# Minibinder design review: polyhydroxyalkanoic acid system family protein

The target is a polyhydroxyalkanoic acid system family protein from a Hyphomicrobiales bacterium.

Target sequence: MPQPVTFTISHRLGKDEAARRLRKGFADLPTNFTPLFRINDQRWTGDRFDFSLSALAQLITGTVEVFDDNVRVELILPSLLARFASQIPGLIQREARLMLEKK

Starting binder sequence: QEIDLEFDDPEDIRRLFRRFQRLFRRFMRRVKRRYRRENGEDDEEVSEESLIEVIMRNPRLFRIAAILVLAQIILGLASILASN

Here is the predicted structure of the unmutated complex.
């Protein structure tokens, strides 16, 4: 059964500039992502962006909502992927720490 | 499941994203090596479908791939927001 997983990305851009960057970035997306990864659909409605992609032959749908000081990302993951979502924050934090400790 | 991604220097988040791209490339080399062991050495380009099959057959490989893909989605978004 697909499960929602939520991530929050903080920013100091304000809603309009954040939305502008996201619209531009998604328009450019095929140049920024690579194999095993296909964008199927995307649609922007107000401050909300809906998308669909295939990764590892699994369908992922997502919603990005833009606020003044953050962006909320909800991914609807098949159960095969959802069970690993809890490991993402720790992995990102660990690699960020390792990167910053190297001078 | 909540992550709060905030960096003082926008270049740090772009650098982190590039780091995960490198990790994914190294992982894919490992998957290609496994495919060639299982099917004999072959200089031909290995299809994306074949690599997905190797990953899907092995729970450990699938876990690593899933984590790297999900992390790249999040960091890609963060990198877009951090760009000028």

Every structure and binding outcome here is a computational prediction, with no laboratory measurement behind it.

## The hydrophobic faces of binder helices 1 and 3

F24Y/I67V in the binder is expected to leave affinity for the target intact. In helix 1, F24 only grazes the target's loop residues P35 and L36, while tyrosine rests against them more fully. In helix 3, the smaller V67 keeps the isoleucine's partners, target F84, Q87, I88 and L91. The starting sequence remains the working design.

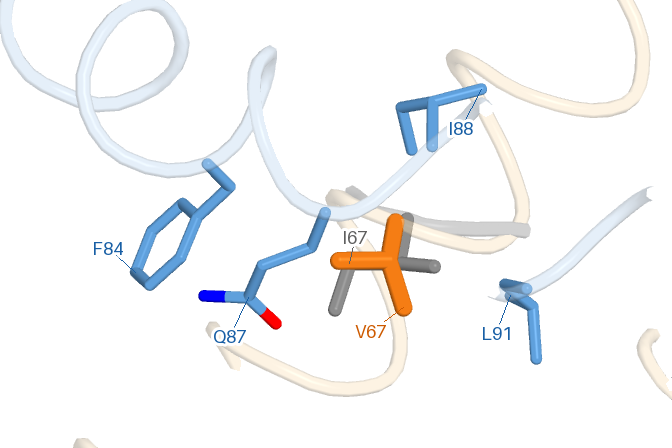
Binder I67V beside target F84, Q87, I88 and L91, with the old side chain in gray, the new one in orange and target residues in blue. These views use one predicted model apiece and draw its polar contacts as dashes; some don't hold up in repeat predictions, and the text doesn't count them.

The I67V/I80M variant is predicted to leave the binder better able to bind the target. V67 again preserves its contacts. Near the end of helix 3, I80 touches target L22 and G25, and the longer, more flexible methionine also reaches F26 and L29. Binder I52 picks up target L56 and A57 as well. Methionine's reach into a hydrophobic patch is the likelier explanation, although neither mutation is tested alone. Both enter the working design.

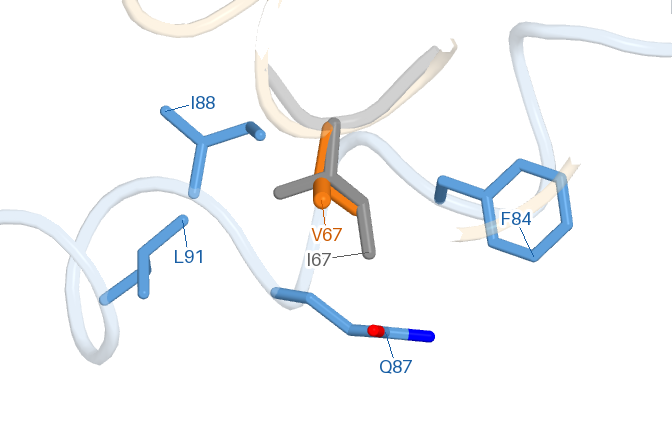
Binder I67V with target F84, Q87, I88 and L91.

Binding is modelled for M28L, which neither helps nor hurts. This helix 1 side chain shifts from target L36 to the adjacent P35, apparently trading one nonpolar contact for another. M28 stays.

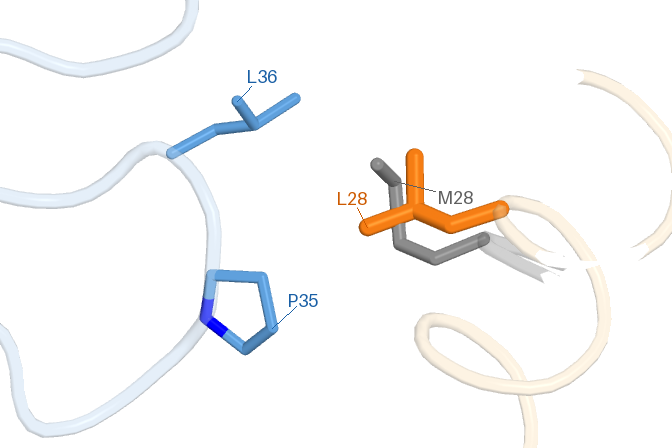
Binder M28L beside target P35 and L36.

## The N-terminal loop and helix 3

E6Y is expected to leave affinity unchanged. In the working design, E6 of the binder's N-terminal loop has no consistent partner, and tyrosine merely brushes target R12. The ring seems to find little surface to bury, and the mutation is not kept.

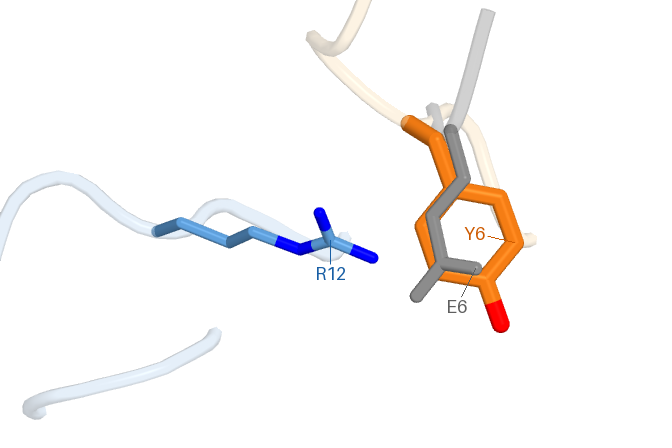
Binder E6Y near target R12.

The A71D variant is predicted to be just as able to bind. In helix 3, A71 lies lightly against target I88 and I92, and aspartate presses closer to both. Binder V67 loses target F84 and I88, while binder L5 gains backbone hydrogen bonds to target T8 and S10. A charge among hydrophobic side chains is usually costly, and the contacts do not clearly explain the tolerance. A71 stays.

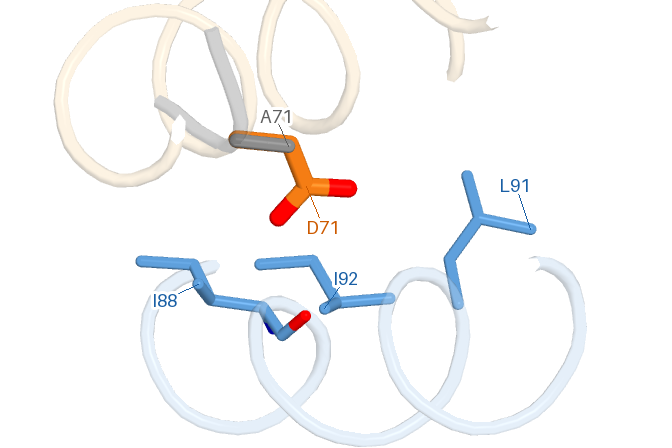
Binder A71D with target I88, L91 and I92.

Binding is modelled for L81G, which hurts it. At the end of helix 3, binder L81 fills a pocket of target I9, L13, A18, L22 and V71, and its backbone hydrogen bonds to target R21. Glycine retains only faint contact with L13, R21 and L22, and the hydrogen bond disappears. An emptied pocket is the probable cost, perhaps compounded by glycine's tendency to loosen a helix. The working design keeps leucine.

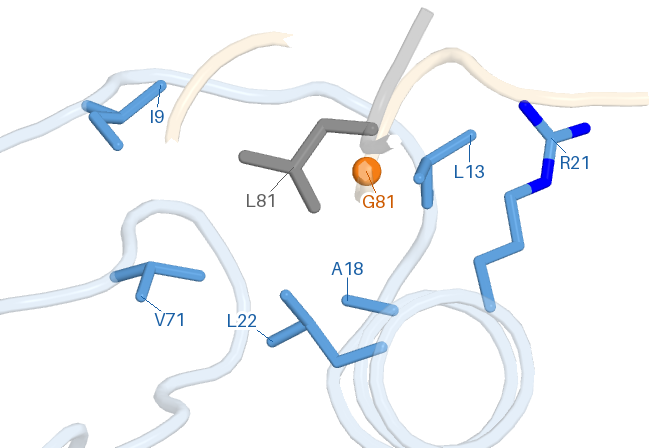
Binder L81G among target I9, L13, A18, R21, L22 and V71.

## The target's C-terminal helix and R21

R15H/V67I is expected to preserve affinity. In helix 1, R15 lies against target M99, which the shorter histidine hardly reaches. The restored I67 touches target F84 and I88 but, in this model, not Q87 or L91. Either branched side chain seems acceptable at binder position 67, and the working design is unchanged.

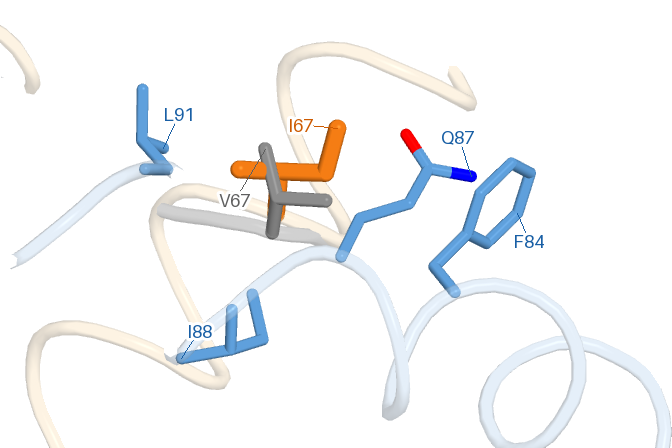
Binder V67I with target F84, Q87, I88 and L91.

The L16F/L23Q variant is predicted to be less able to bind. Both positions are in helix 1. L16 sits against target E95, A96 and M99, whereas phenylalanine exchanges A96 for I92. Glutamine gives up L23's contact with target E95. Nearby, binder F20 loses target L91 and I92, and binder R15 loses M99. The larger ring may crowd its neighbors off the target helix, but its effect cannot be separated from the glutamine's. Neither is kept.

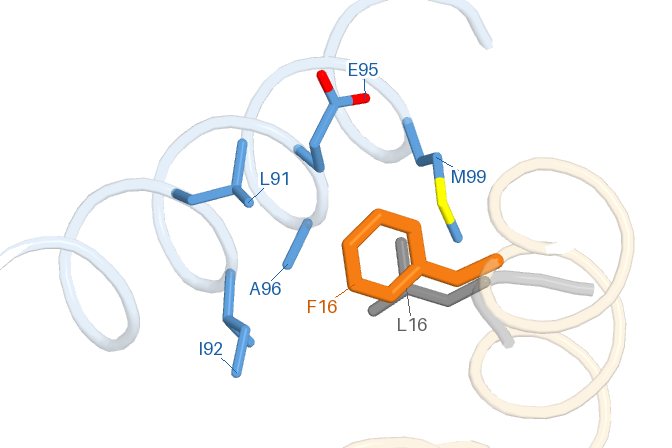
Binder L16F against target L91, I92, E95, A96 and M99.

Binding is computed for L23N/S83W, which weakens it. Asparagine, like glutamine, has no lasting contact with target E95. In the binder's C-terminal tail, S83 makes a backbone hydrogen bond to target R21, while tryptophan only skims that residue. The bulky ring may displace the tail, or a neutral amide may suit position 23 poorly, and the pair leaves this open. The candidate is set aside.

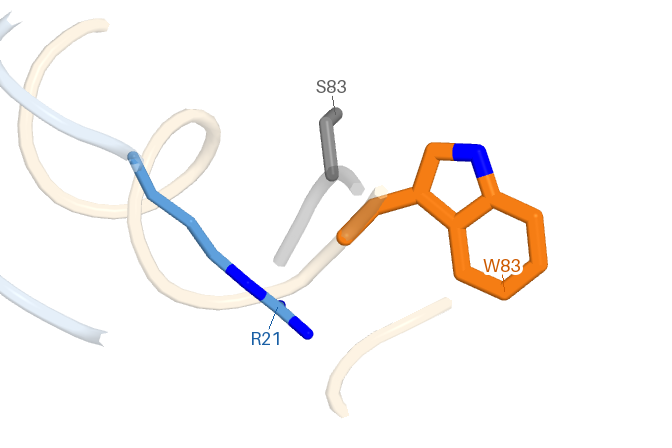
Binder S83W beside target R21.

## The chain ends and the helix 3 core

Q1H is expected to leave affinity where it is. Binder Q1 makes backbone hydrogen bonds to target T6 and T8 and touches F7 and S86. Histidine drops those bonds and settles against target V5, A85 and S86. The terminus appears to have alternative resting places of similar value, and Q1 stays.

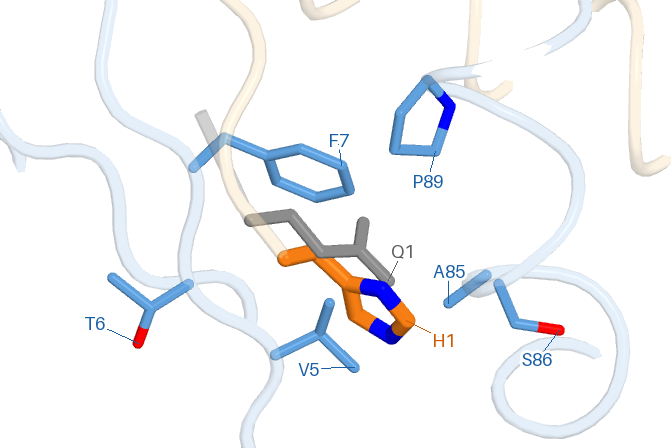
Binder Q1H with target V5, T6, F7, A85, S86 and P89.

The L77I variant is predicted to bind the target more strongly. In helix 3, binder L77 contacts target F26 and V73, and isoleucine keeps both while adding I9 on the target's first strand. The two side chains are equally large and similarly hydrophobic, so the gain probably comes from shape, with a branch nearer the backbone fitting the space better. Binder L23 loses its contact with target E95, which suggests that this contact is dispensable. L77I joins I67V and I80M in the working design.

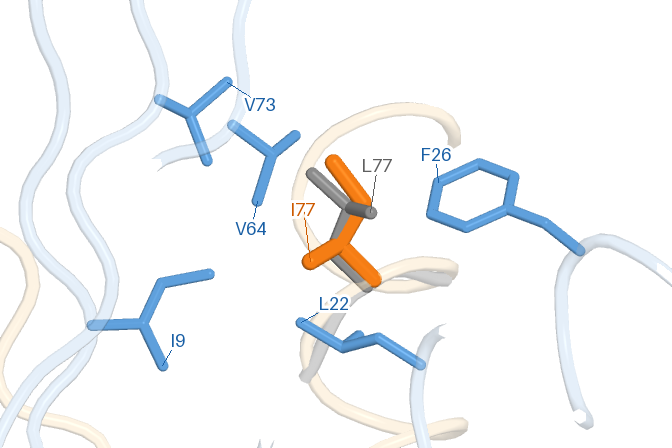
Binder L77I among target I9, L22, F26, V64 and V73.

In the predictions, Q1S/I74V neither helps nor hurts binding. Serine keeps the backbone hydrogen bond to target T6 and the contact with target F7 that Q1 has in the updated working design, but loses V5 and S86. In helix 3, valine still reaches target F7, as I74 does. Both smaller residues seem sufficient, and neither is adopted.

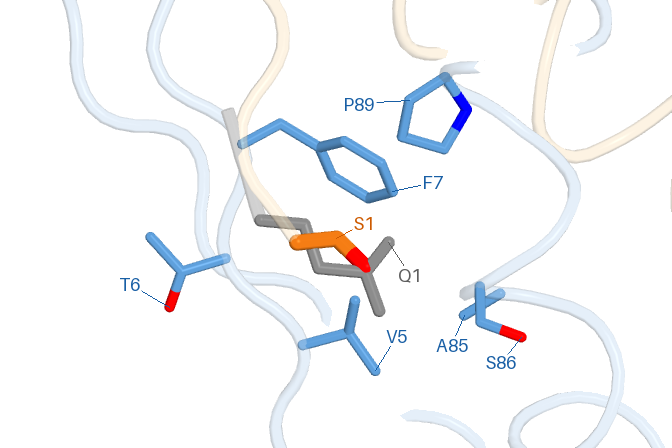
Binder Q1S with target V5, T6, F7, A85, S86 and P89.

F62L/N84P is expected to maintain affinity. Early in helix 3, F62 covers target L80, L81 and F84, while leucine reaches only L80. Binder M56 gains a contact with target L56, which may compensate. At the binder's C-terminus, asparagine and proline alike only graze target R20, R21 and K24. The working design stands.

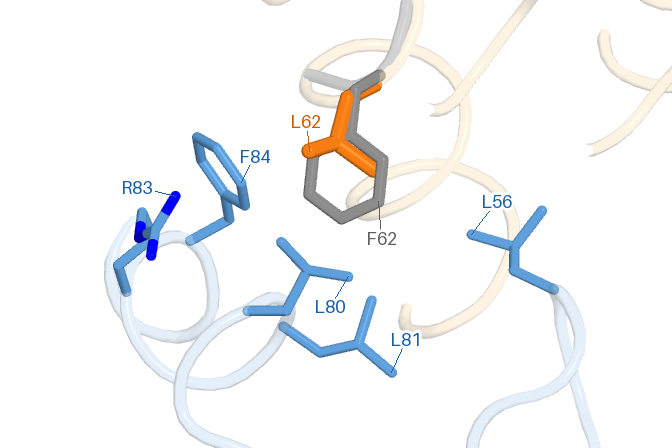
Binder F62L beside target L56, L80, L81, R83 and F84.

The L70V variant is predicted to bind less well. In the middle of helix 3, leucine and valine both touch target L77 and I88, so the identity of their partners does not explain the drop. The shorter valine may fill the space less snugly and is also a poorer helix former. Neighboring binder V67 loses target I88, consistent with looser packing. L70 is retained.

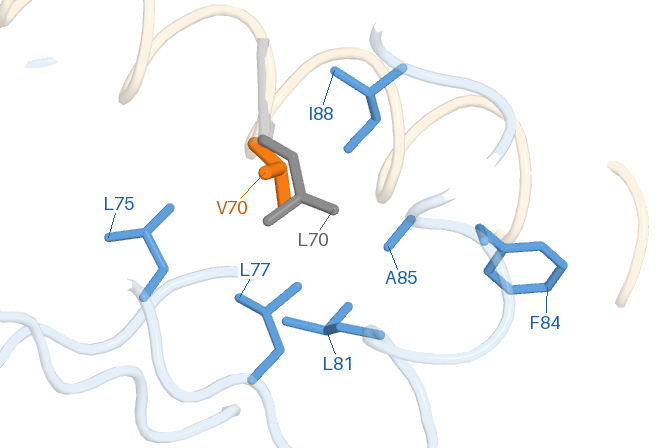
Binder L70V among target L75, L77, L81, F84, A85 and I88.

## The strand pairing and the interface edges

Binding is modelled for I3F/A71T, which makes no clear difference. Binder I3 touches target F7 and P89 and forms a backbone hydrogen bond to T8. Phenylalanine keeps these, spreads onto V5, A85 and S86, and adds a backbone bond to T6. Threonine at binder position 71 adds target I88 to alanine's contact with I92. However, binder F7 loses target A96 and L100, so the N-terminal loop may simply be trading contacts. Neither mutation is carried forward.

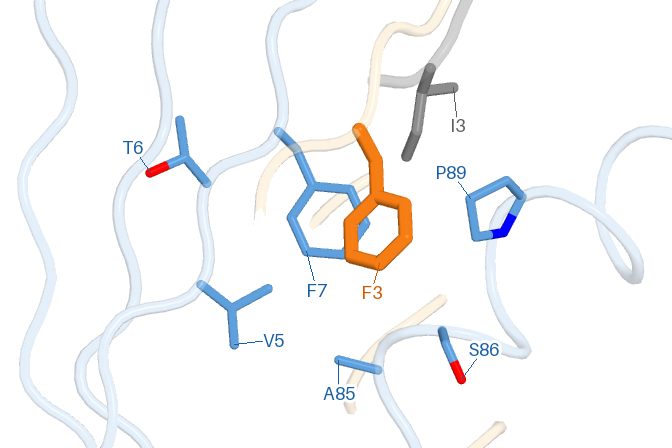
Binder I3F with target V5, T6, F7, A85, S86 and P89, the old binder overlaid on the new pose.

Q1S/I3F is expected to leave affinity intact. Serine keeps only Q1's backbone bond to target T6. F3 holds the isoleucine's contacts with target F7 and P89 and bonds through its backbone to both T6 and T8. Binder L5 also pairs with target T8 and S10, while binder F7 loses L100. Again, more extensive strand pairing brings no predicted gain, and the working design is unchanged.

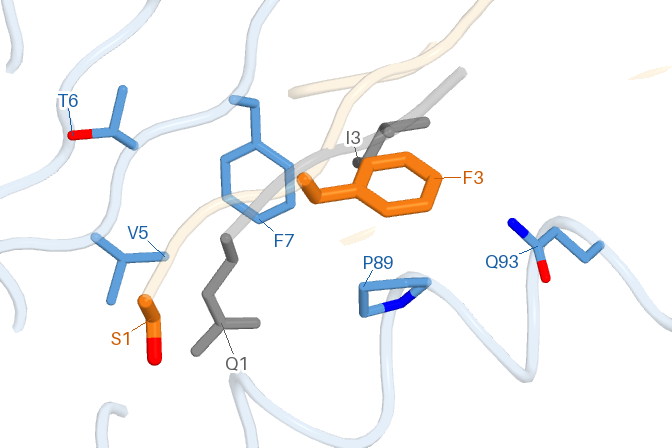
Binder Q1S/I3F with target V5, T6, F7, P89 and Q93, the old binder overlaid on the new pose.

The D12E/L81F variant is predicted to be a weaker binder. In helix 1, D12 touches target L100, whereas glutamate only brushes A96. Binder F81 keeps the leucine's contacts with target L13, A18, L22 and V71 and adds I9, but loses the backbone hydrogen bond to R21. Glycine loses the same bond, so leucine may be the size that both fills the pocket and positions the helix end. D12E could also contribute, and neither mutation is kept.

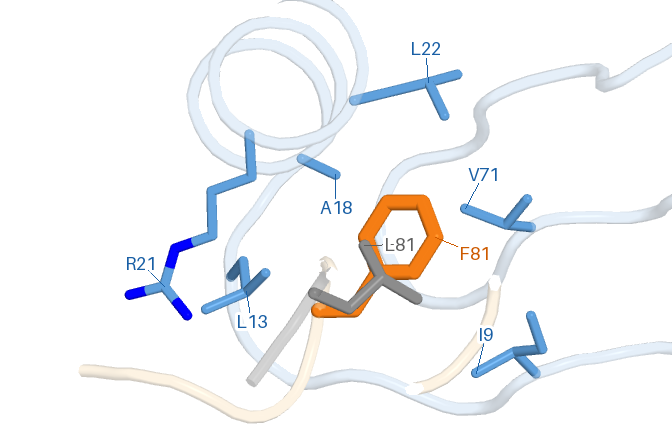
Binder L81F among target I9, L13, A18, R21, L22 and V71.

When binding is computed for L23R, it neither improves nor declines. Binder L23 now hardly touches target E95, and arginine forms a salt bridge with it. Such a pair may gain little over leaving both charges in water. The position evidently need not be hydrophobic, but L23 stays.

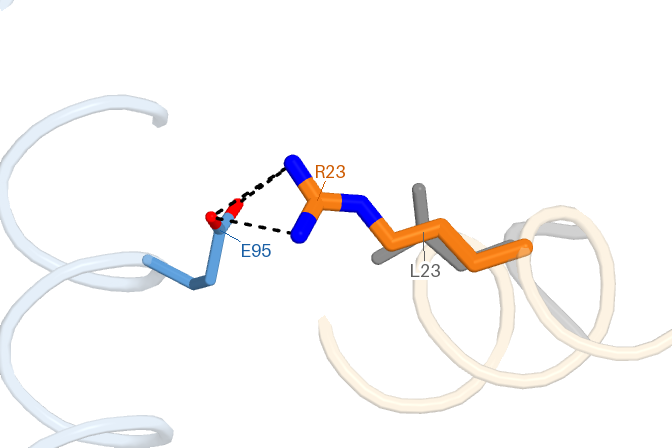
Binder L23R beside target E95.

## The design and the target's preferences

The best design carries I67V/L77I/I80M. It is predicted to bind better than the starting sequence, and its interface is modelled with confidence.

Final binder sequence: QEIDLEFDDPEDIRRLFRRFQRLFRRFMRRVKRRYRRENGEDDEEVSEESLIEVIMRNPRLFRIAAVLVLAQIILGIASMLASN

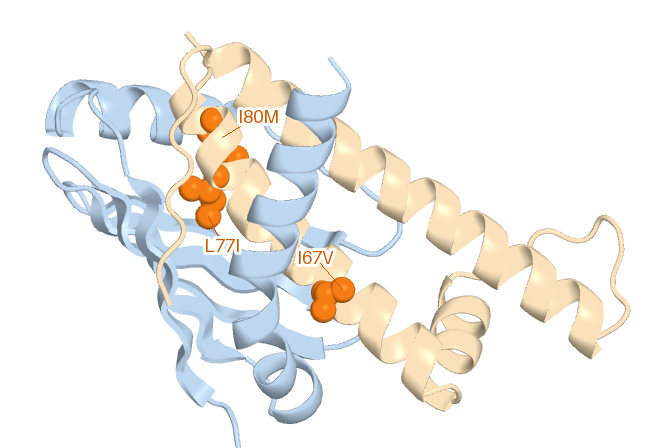
The final complex, with the target in pale blue, the binder in pale orange and the side chains that differ from the start as orange spheres.

The predictions favor a closely fitted hydrophobic face on binder helix 3. They prefer isoleucine at position 77, against target I9, F26 and V73, and leucine at 70, against target L77 and I88. Leucine also suits position 81, in the pocket of target L13, A18, L22 and V71. Methionine at 80, reaching target F26 and L29, is favored with the caveat that it arrives together with V67. Position 67 appears to accept valine or isoleucine.

Around that core, the favored design lays binder L16 and F20 along the target's C-terminal helix and keeps backbone hydrogen bonds from binder L81 and S83 to target R21. The N-terminal loop pairs with the target's first strand, but varying binder positions 1, 3 and 6 brings no predicted benefit. Positions 28 and 71 are also tolerant, as is 23 toward arginine.

The predictions argue most directly against shrinking binder L70 to valine or L81 to glycine. Larger aromatics at 16, 81 and 83, neutral amides at 23 and glutamate at 12 also call for caution, though each appears only in a pair of mutations predicted to weaken binding.